Biochemist: A tryptophan stands out on one helix of our site, beside a tyrosine flanked by prolines in a loop. The target is a phage metallopeptidase domain-containing protein: MSRKNKLPPDTYGRLEALGLKWFTASPYPYFIVCFDPEDEGMVAKLAECFPDWNRDKPIQQGVAIEYHAADVKLVFVGVRRNKHWRTTIVHEITHVKNYIGDTLGIEWDPNNDEPEAYFVGWLFNMMEQTFGDLGYGKKP

The starting design is a 93-residue minibinder: MQEEFEEFKERVQRAFFRNRDITHNYDRMSREERRIALRQHKAVLEELIAMAEELFEGAAKTGELDENELWQLKIAYHQLLAFRQRAERLLRQ

Predicted starting complex, target first:
Amino acid sequence: MSRKNKLPPDTYGRLEALGLKWFTASPYPYFIVCFDPEDEGMVAKLAECFPDWNRDKPIQQGVAIEYHAADVKLVFVGVRRNKHWRTTIVHEITHVKNYIGDTLGIEWDPNNDEPEAYFVGWLFNMMEQTFGDLGYGKKP
Amino acid sequence: MQEEFEEFKERVQRAFFRNRDITHNYDRMSREERRIALRQHKAVLEELIAMAEELFEGAAKTGELDENELWQLKIAYHQLLAFRQRAERLLRQ
Repeated sequence: MSRKNKLPPDTYGRLEALGLKWFTASPYPYFIVCFDPEDEGMVAKLAECFPDWNRDKPIQQGVAIEYHAADVKLVFVGVRRNKHWRTTIVHEITHVKNYIGDTLGIEWDPNNDEPEAYFVGWLFNMMEQTFGDLGYGKKP
Repeated sequence: MQEEFEEFKERVQRAFFRNRDITHNYDRMSREERRIALRQHKAVLEELIAMAEELFEGAAKTGELDENELWQLKIAYHQLLAFRQRAERLLRQ
């Protein structure tokens, strides 16, 4: 069984129906879902499919929104499609890392920061790929 | 070696949940409960740290883990070391 099959079937079906791109935050038991916050149709469908989704958060250049269900932890990461999208990814990674840490009881320690350093670097690589698959960085 | 790596990842995930449970319940636990939980956690962490070191060695010999898998192994290894260090510190209190 692949690591993708750890999503509950209902959640997997909802993500697939929306055509969203996502990846597992391995080794941490979290899923990262990437979306375009300027796609108002997608945002509306997200809110319908995930009714506990906190829509009150302001969306400046990006947003990171936790979603906790009975047996799944998600973070929805939205990044505006502009020339600074990679910088926005770095900003949102700080929130993602801290959300995961808070939920799992991990205190990111500045005197023992290798786990954080490797995880942040890996998150950037995965998010850059995932948003790239959504067409970010391509010429209009 | 893929089978061993997948088993390792599953065991690491359970260790993350155990760390979460200890951390979130810590203030409600008695001193004895804390020591028992931390000692059990540390024992599991030692096993997983050794397993990670064997996986690094096996990967170096065989080349069977790709770059992403090696990256995941590095994250897990260093997180396990951090958990062990914290557990040791708490046990000394």

Structural biologist: All the structures and outcomes we discuss are computed, and none is measured. Binder helix 1 runs along the target loops containing Tyr28 and Leu104. Binder helix 3 also meets Tyr28 and lies against the target helix bearing Tyr118 and that tryptophan, Trp122.

Biochemist: What happens with tyrosine in place of Phe17, phenylalanine in place of Arg20 and arginine in place of Ala82?

Structural biologist: Predicted binding is sharply reduced. Originally, Phe17 rests on target Pro29, Arg20 lies against target Thr103 and Leu104, and Ala82 grazes target Asn112 and Pro115. The mutant cannot be placed reliably on the target, so its contacts cannot tell us which mutation is responsible.

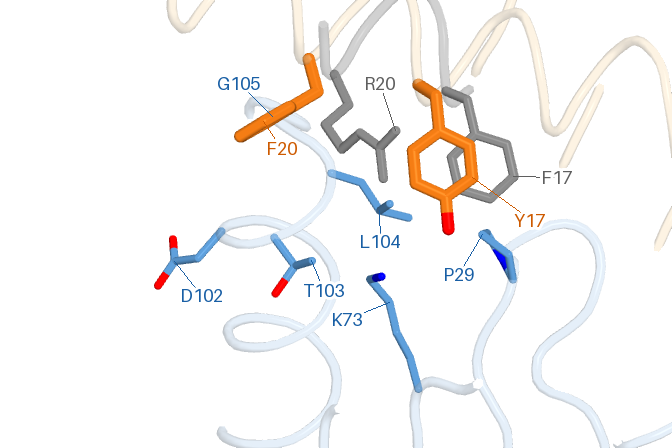
Phenylalanine in place of Arg20 and tyrosine in place of Phe17 near target Pro29 and Leu104, with old side chains gray, new ones orange and target residues blue. Here and below, any dashes link polar atoms that lie close in one sampled model; the description keeps to bonds found in a majority of the models.

Biochemist: And glycine in place of Trp71?

Structural biologist: Predicted binding is unchanged. On helix 3, Trp71 hydrogen-bonds to the backbone of target Tyr118 and covers Gly121, Trp122 and Asn125. Glycine gives all that up, while binder Phe17 gains contact with target Leu104. The contacts don't explain why this costs so little. The starting sequence remains the working design.

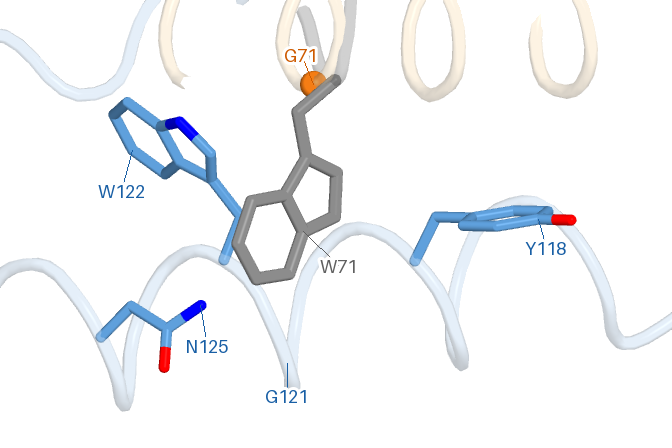
Glycine in place of Trp71, beside target Tyr118, Gly121, Trp122 and Asn125.

Biochemist: What about leucine in place of Phe16, with alanine in place of Glu54?

Structural biologist: Computed binding goes up, and this becomes the working design. Phe16 on helix 1 touches target Pro27 and Tyr28; leucine keeps only Tyr28, and binder Phe17 reaches target Leu104. A smaller hydrophobic side chain may let the helix settle better. Position 54, on helix 2, has no lasting target contact either way, but the mutations' effects cannot be separated.

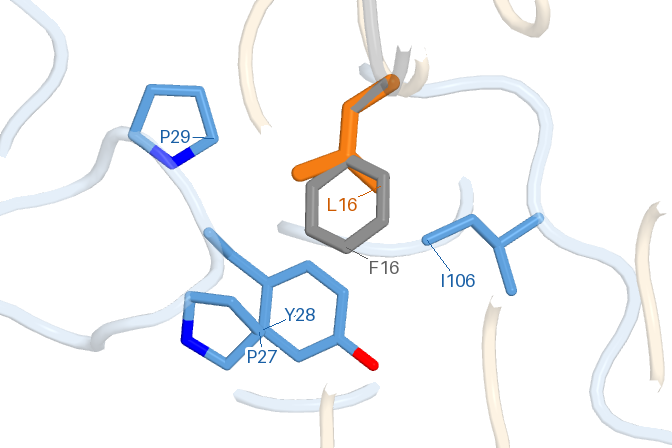
Leucine in place of Phe16, near target Pro27, Tyr28 and Pro29.

Biochemist: Suppose we combine phenylalanine in place of Glu10, tyrosine in place of Phe17 and glycine in place of Trp71.

Structural biologist: Computed binding holds level, and none is kept. Neither residue at position 10 engages the target, Tyr17 preserves the packing on target Pro29 and Leu104, and Gly71 merely brushes target Trp122. Again the binder's tryptophan looks dispensable.

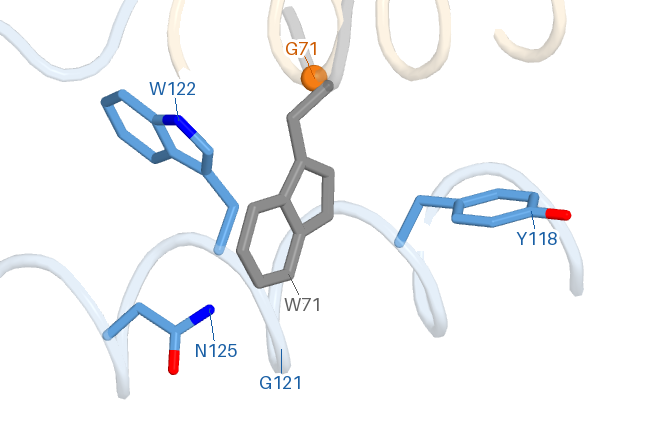
Glycine in place of Trp71, facing target Tyr118 and Trp122.

Biochemist: How does valine in place of Ala82 fare?

Structural biologist: Predicted binding is about the same. Valine turns a glancing contact from helix 3 into packing against target Asn112 and Pro115. There seems to be room for it but little reward, so alanine stays.

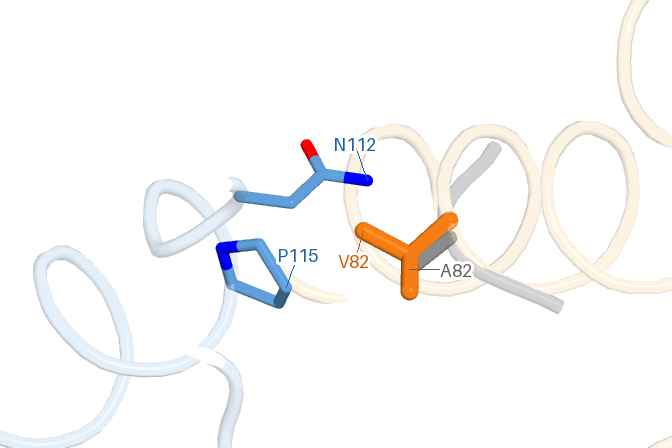
Valine in place of Ala82, beside target Asn112 and Pro115.

Biochemist: And phenylalanine in place of Lys9?

Structural biologist: This mutant is expected to be a stronger binder and becomes the working design. Lys9 on helix 1 only skims target Asn5 and Ser26, whereas phenylalanine sits against target Pro27. Aromatic faces pair well with proline rings, which probably explains the gain, even though binder Phe17 loses target Leu104.

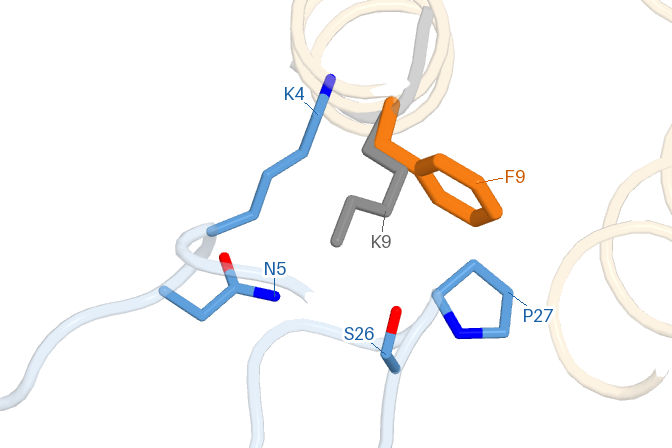
Phenylalanine in place of Lys9, near target Asn5, Ser26 and Pro27.

Biochemist: What does phenylalanine in place of Glu10 do by itself?

Structural biologist: It leaves predicted binding unchanged and isn't kept. Glu10 now lies against target Lys4, a contact the ring loses. Small gains farther along helix 1, including a hydrogen bond from Thr23 to the backbone of target Gly105, may compensate.

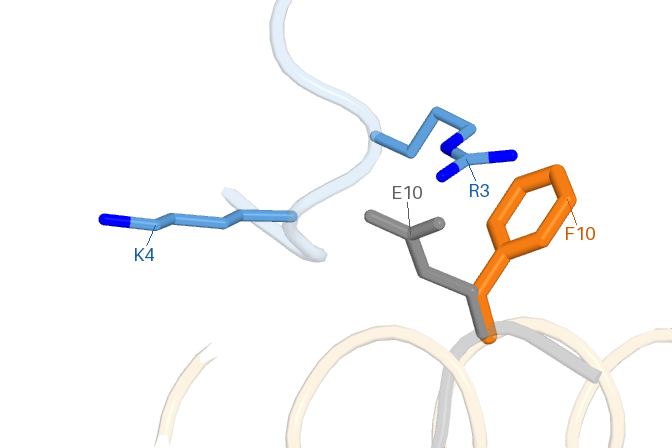
Phenylalanine in place of Glu10, near target Arg3 and Lys4.

Biochemist: What about valine in place of Arg20?

Structural biologist: Computed binding goes down, so arginine stays. Valine still meets target Leu104, but binder Thr23, a turn away, stops packing against target Gly105. A short, branched residue that is less comfortable in a helix may seat this stretch poorly against the loop.

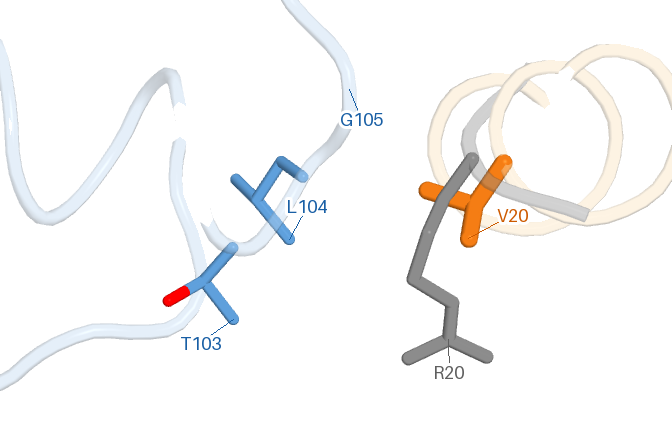
Valine in place of Arg20, beside target Thr103, Leu104 and Gly105.

Biochemist: Take lysine in place of Phe9, histidine in place of Gln13 and phenylalanine in place of Leu16.

Structural biologist: That is expected to be a much weaker binder, and it is set aside. Position 9 loses its packing on target Pro27. His13 trades a hydrogen bond with target Asn5 for one with the Pro27 backbone, and Phe16 spreads across target Pro27, Tyr28 and Pro29. Losing Phe9 probably contributes, given its effect alone, and the added contacts don't rescue the mutant.

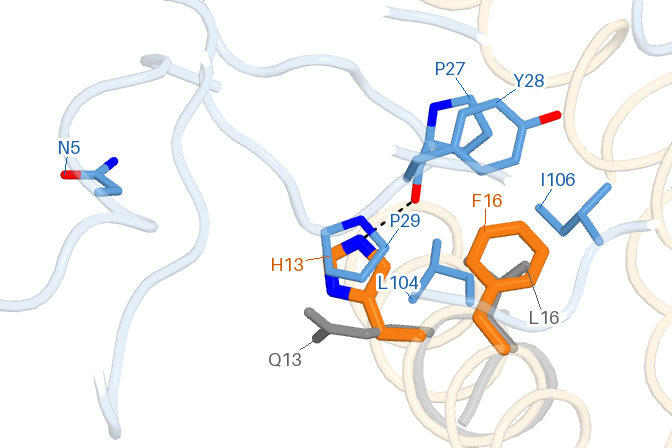
Phenylalanine in place of Leu16 and histidine in place of Gln13, near target Asn5, Pro27, Tyr28 and Pro29.

Biochemist: And glutamate in place of Arg39?

Structural biologist: Predicted binding is unchanged, and arginine stays. This helix 2 position makes no stable target contact with either charge. Binder Thr23 and His24 gain hydrogen bonds to the target backbone, without evident benefit.

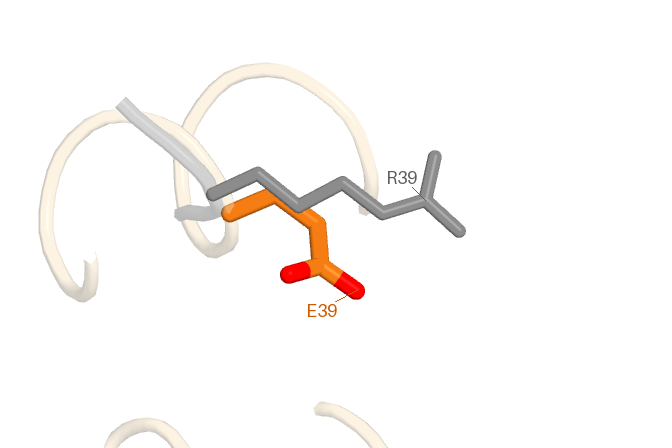
Glutamate in place of Arg39, with no target residue close enough to show.

Biochemist: How about alanine in place of Glu3?

Structural biologist: Computed binding stays where it is, as does the working design. Neither side chain engages the target from this end of helix 1, although binder Thr23 again picks up its bond to target Gly105.

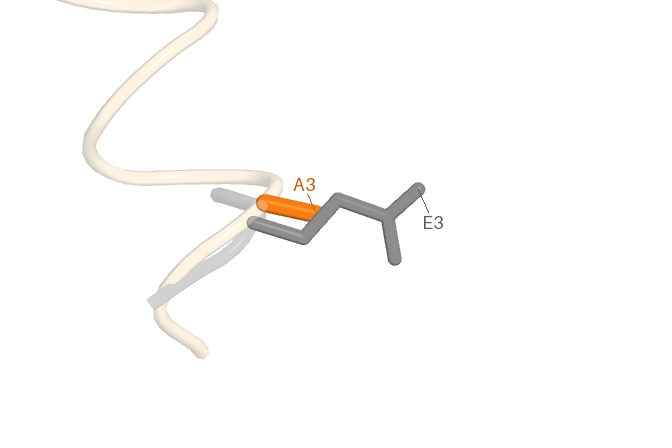
Alanine in place of Glu3, with no target residue near enough to draw.

Biochemist: What of leucine in place of Asn68, lysine in place of Trp71 and methionine in place of His78?

Structural biologist: Computed binding goes down steeply, and none is kept. Leu68 replaces a hydrogen bond to target Trp122 with simple packing. Lys71 retains only Trp122, Met78 loses target Glu114, and binder Gln79 slips off target Pro115. Since glycine is tolerated at 71, losing tryptophan alone is an unlikely explanation. The new charge, the other mutations or their combination could be responsible.

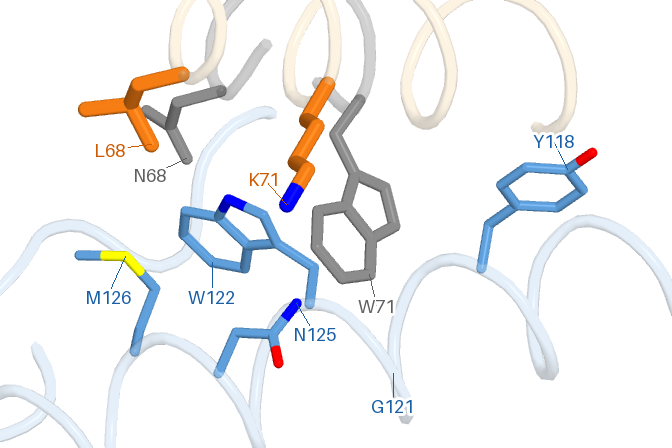
Lysine in place of Trp71 and leucine in place of Asn68, near target Tyr118, Trp122 and Asn125.

Biochemist: Consider aspartate in place of Glu6, phenylalanine in place of Glu10 and glutamine in place of Arg18.

Structural biologist: Predicted binding is improved, and all three enter the working design. Where Glu6 grazes target Arg3 and Lys4, Asp6 rests on Ser2. Position 10 moves from target Lys4 to Arg3, which also forms a salt bridge with binder Glu7. Binder Gln13 and Asn19 gain hydrogen bonds to the target backbone at Pro27 and Leu104, respectively, while position 18 stays out of contact. No single mutation can take the credit.

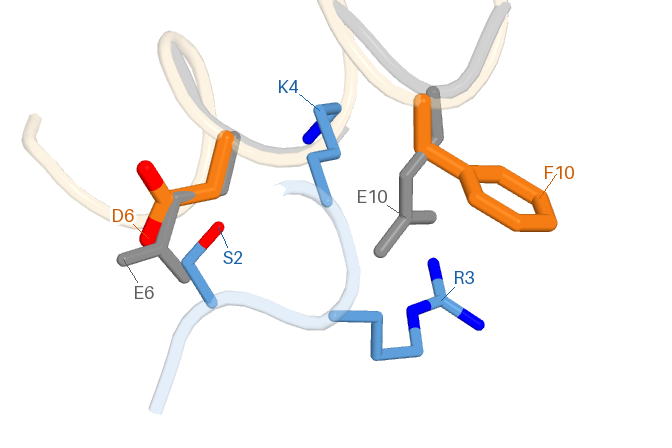
Aspartate in place of Glu6 and phenylalanine in place of Glu10, beside target Ser2, Arg3 and Lys4.

Biochemist: Then what does alanine in place of Asp6 do?

Structural biologist: Predicted binding is unchanged, and aspartate stays. The contact with target Ser2 disappears, as do those of binder Glu7 and Phe10 with target Arg3. These contacts at the target's amino terminus therefore seem insufficient to explain the preceding gain.

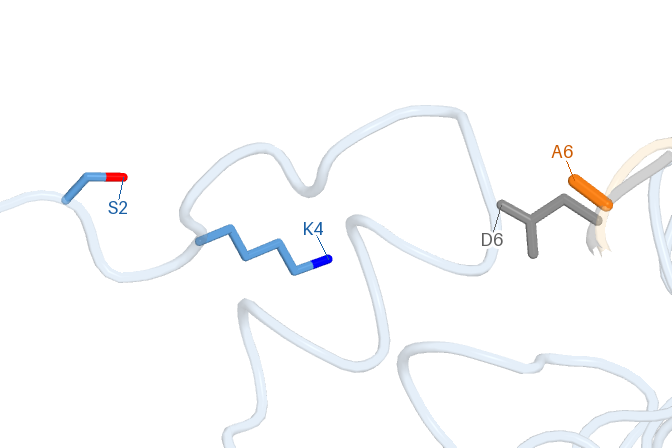
Alanine in place of Asp6, near target Ser2 and Lys4.

Biochemist: And tyrosine in place of Phe10, isoleucine in place of Leu16 and glycine in place of Gln79?

Structural biologist: This is expected to be a weaker binder and isn't adopted. Tyr10 loses target Arg3, while Ile16 adds target Pro27 and Leu104. Gly79 gives up a hydrogen bond to target Tyr28 and packing against Tyr28 and Ile106, and binder Ile75 loses Tyr28 too. Removing the glutamine plausibly leaves a gap and loosens helix 3, though its effect isn't isolated.

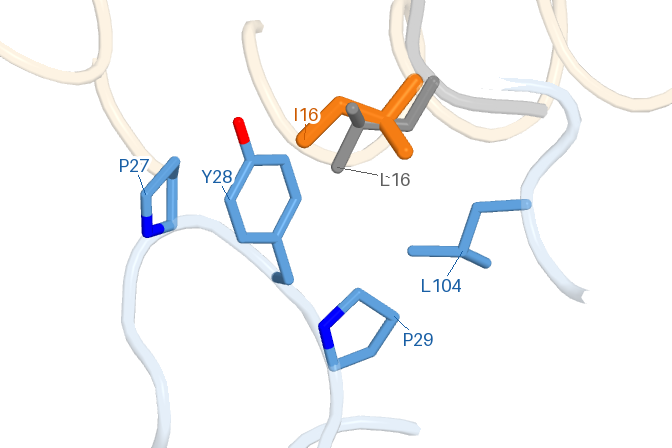
Isoleucine in place of Leu16, near target Pro27, Tyr28 and Leu104.

Biochemist: What about asparagine in place of His78?

Structural biologist: Computed binding holds steady. Asparagine meets the same target residues, Glu114, Pro115 and Tyr118, so a smaller polar side chain apparently serves as well. The working design keeps histidine.

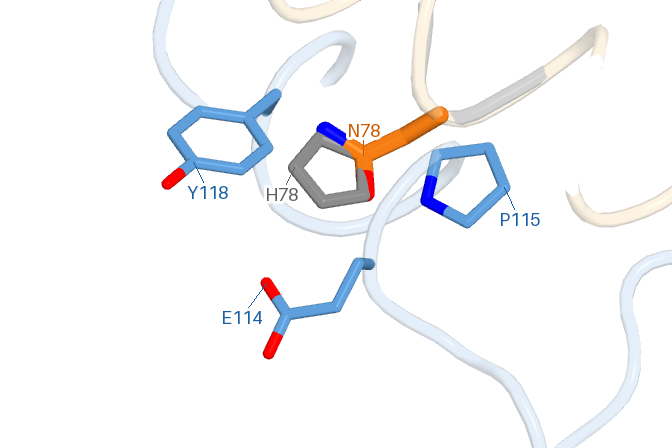
Asparagine in place of His78, beside target Glu114, Pro115 and Tyr118.

Biochemist: How about tyrosine in place of Asn19, with asparagine in place of His24?

Structural biologist: Predicted binding is reduced, so neither is kept. Asn19 hydrogen-bonds to the target backbone at Leu104 and Gly105, and His24 does so at Thr103. Tyrosine only skims that loop, Asn24 loses contact, and binder Thr23 lets go of target Gly105. The exposed backbone seems to need polar partners of suitable reach.

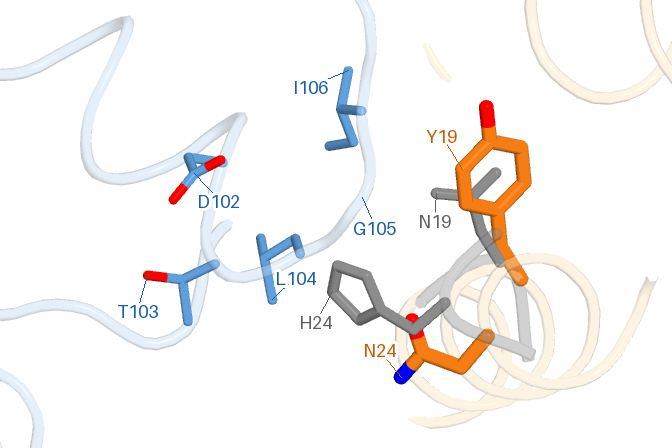
Tyrosine in place of Asn19 and asparagine in place of His24, along target Thr103, Leu104 and Gly105.

Biochemist: And tyrosine in place of Leu16, asparagine in place of His24 and valine in place of Ile75?

Structural biologist: Predicted binding is greatly reduced, and the working design stands. Tyr16 adds target Pro27, but Asn24 again loses the bond to target Thr103. Val75 keeps target Pro27, Tyr118, Phe119 and Trp122 yet no longer reaches Tyr28, and binder Gln79 also stops packing on that ring. Poorer packing around target Tyr28 may matter, but any of the mutations could contribute.

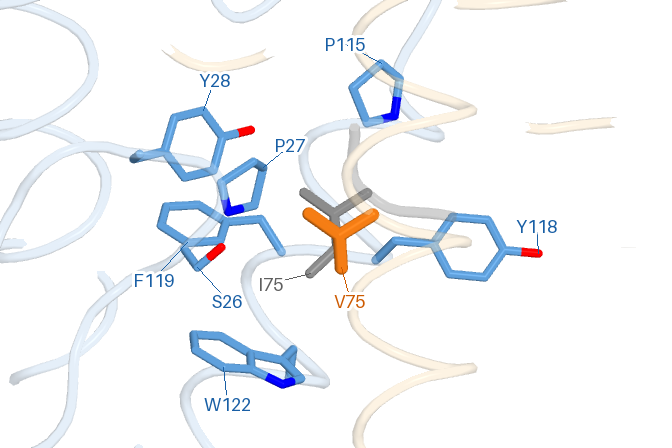
Valine in place of Ile75, among target Pro27, Tyr28, Tyr118, Phe119 and Trp122.

Biochemist: Which design comes out best overall?

Structural biologist: The one carrying Asp6, Phe9, Phe10, Leu16, Gln18 and Ala54, which is expected to be a much stronger binder than the start and has a confidently predicted interface: MQEEFDEFFFRVQRALFQNRDITHNYDRMSREERRIALRQHKAVLEELIAMAEALFEGAAKTGELDENELWQLKIAYHQLLAFRQRAERLLRQ

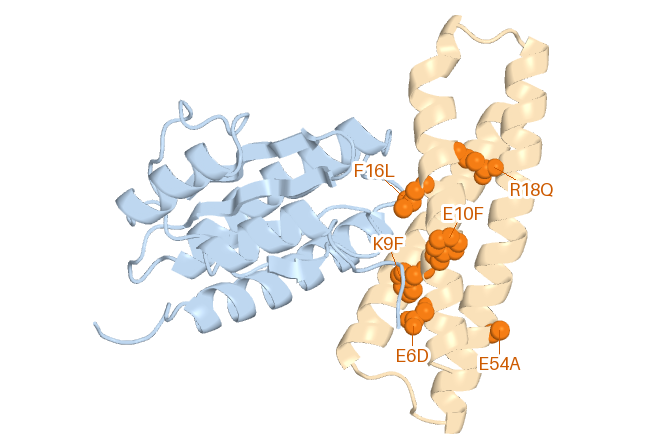
The whole final complex, with the target pale blue, the binder pale orange and side chains that differ from the start as orange spheres.

Biochemist: So what does this target want from a binder?

Structural biologist: The predictions favor close hydrophobic packing around target Pro27 and Tyr28. An aromatic ring at binder position 9 has the clearest support. Leu16, Ile75 and the hydrogen-bonding Gln79 also appear favored, though that evidence comes from combined mutations. Along the target loop from Thr103 to Gly105, the predictions favor polar groups that reach the backbone, as binder Asn19, Thr23 and His24 do, and arginine over valine at 20.

Against the target helix, binder Asn68 supplies a hydrogen bond, position 78 accepts histidine or asparagine, and Trp71 matters less than its size suggests. Combinations that put a ring at 16, shorten 75 or 79, or strip polar contacts from 19 and 24 or from 68 and 78 reduce predicted binding and are best avoided.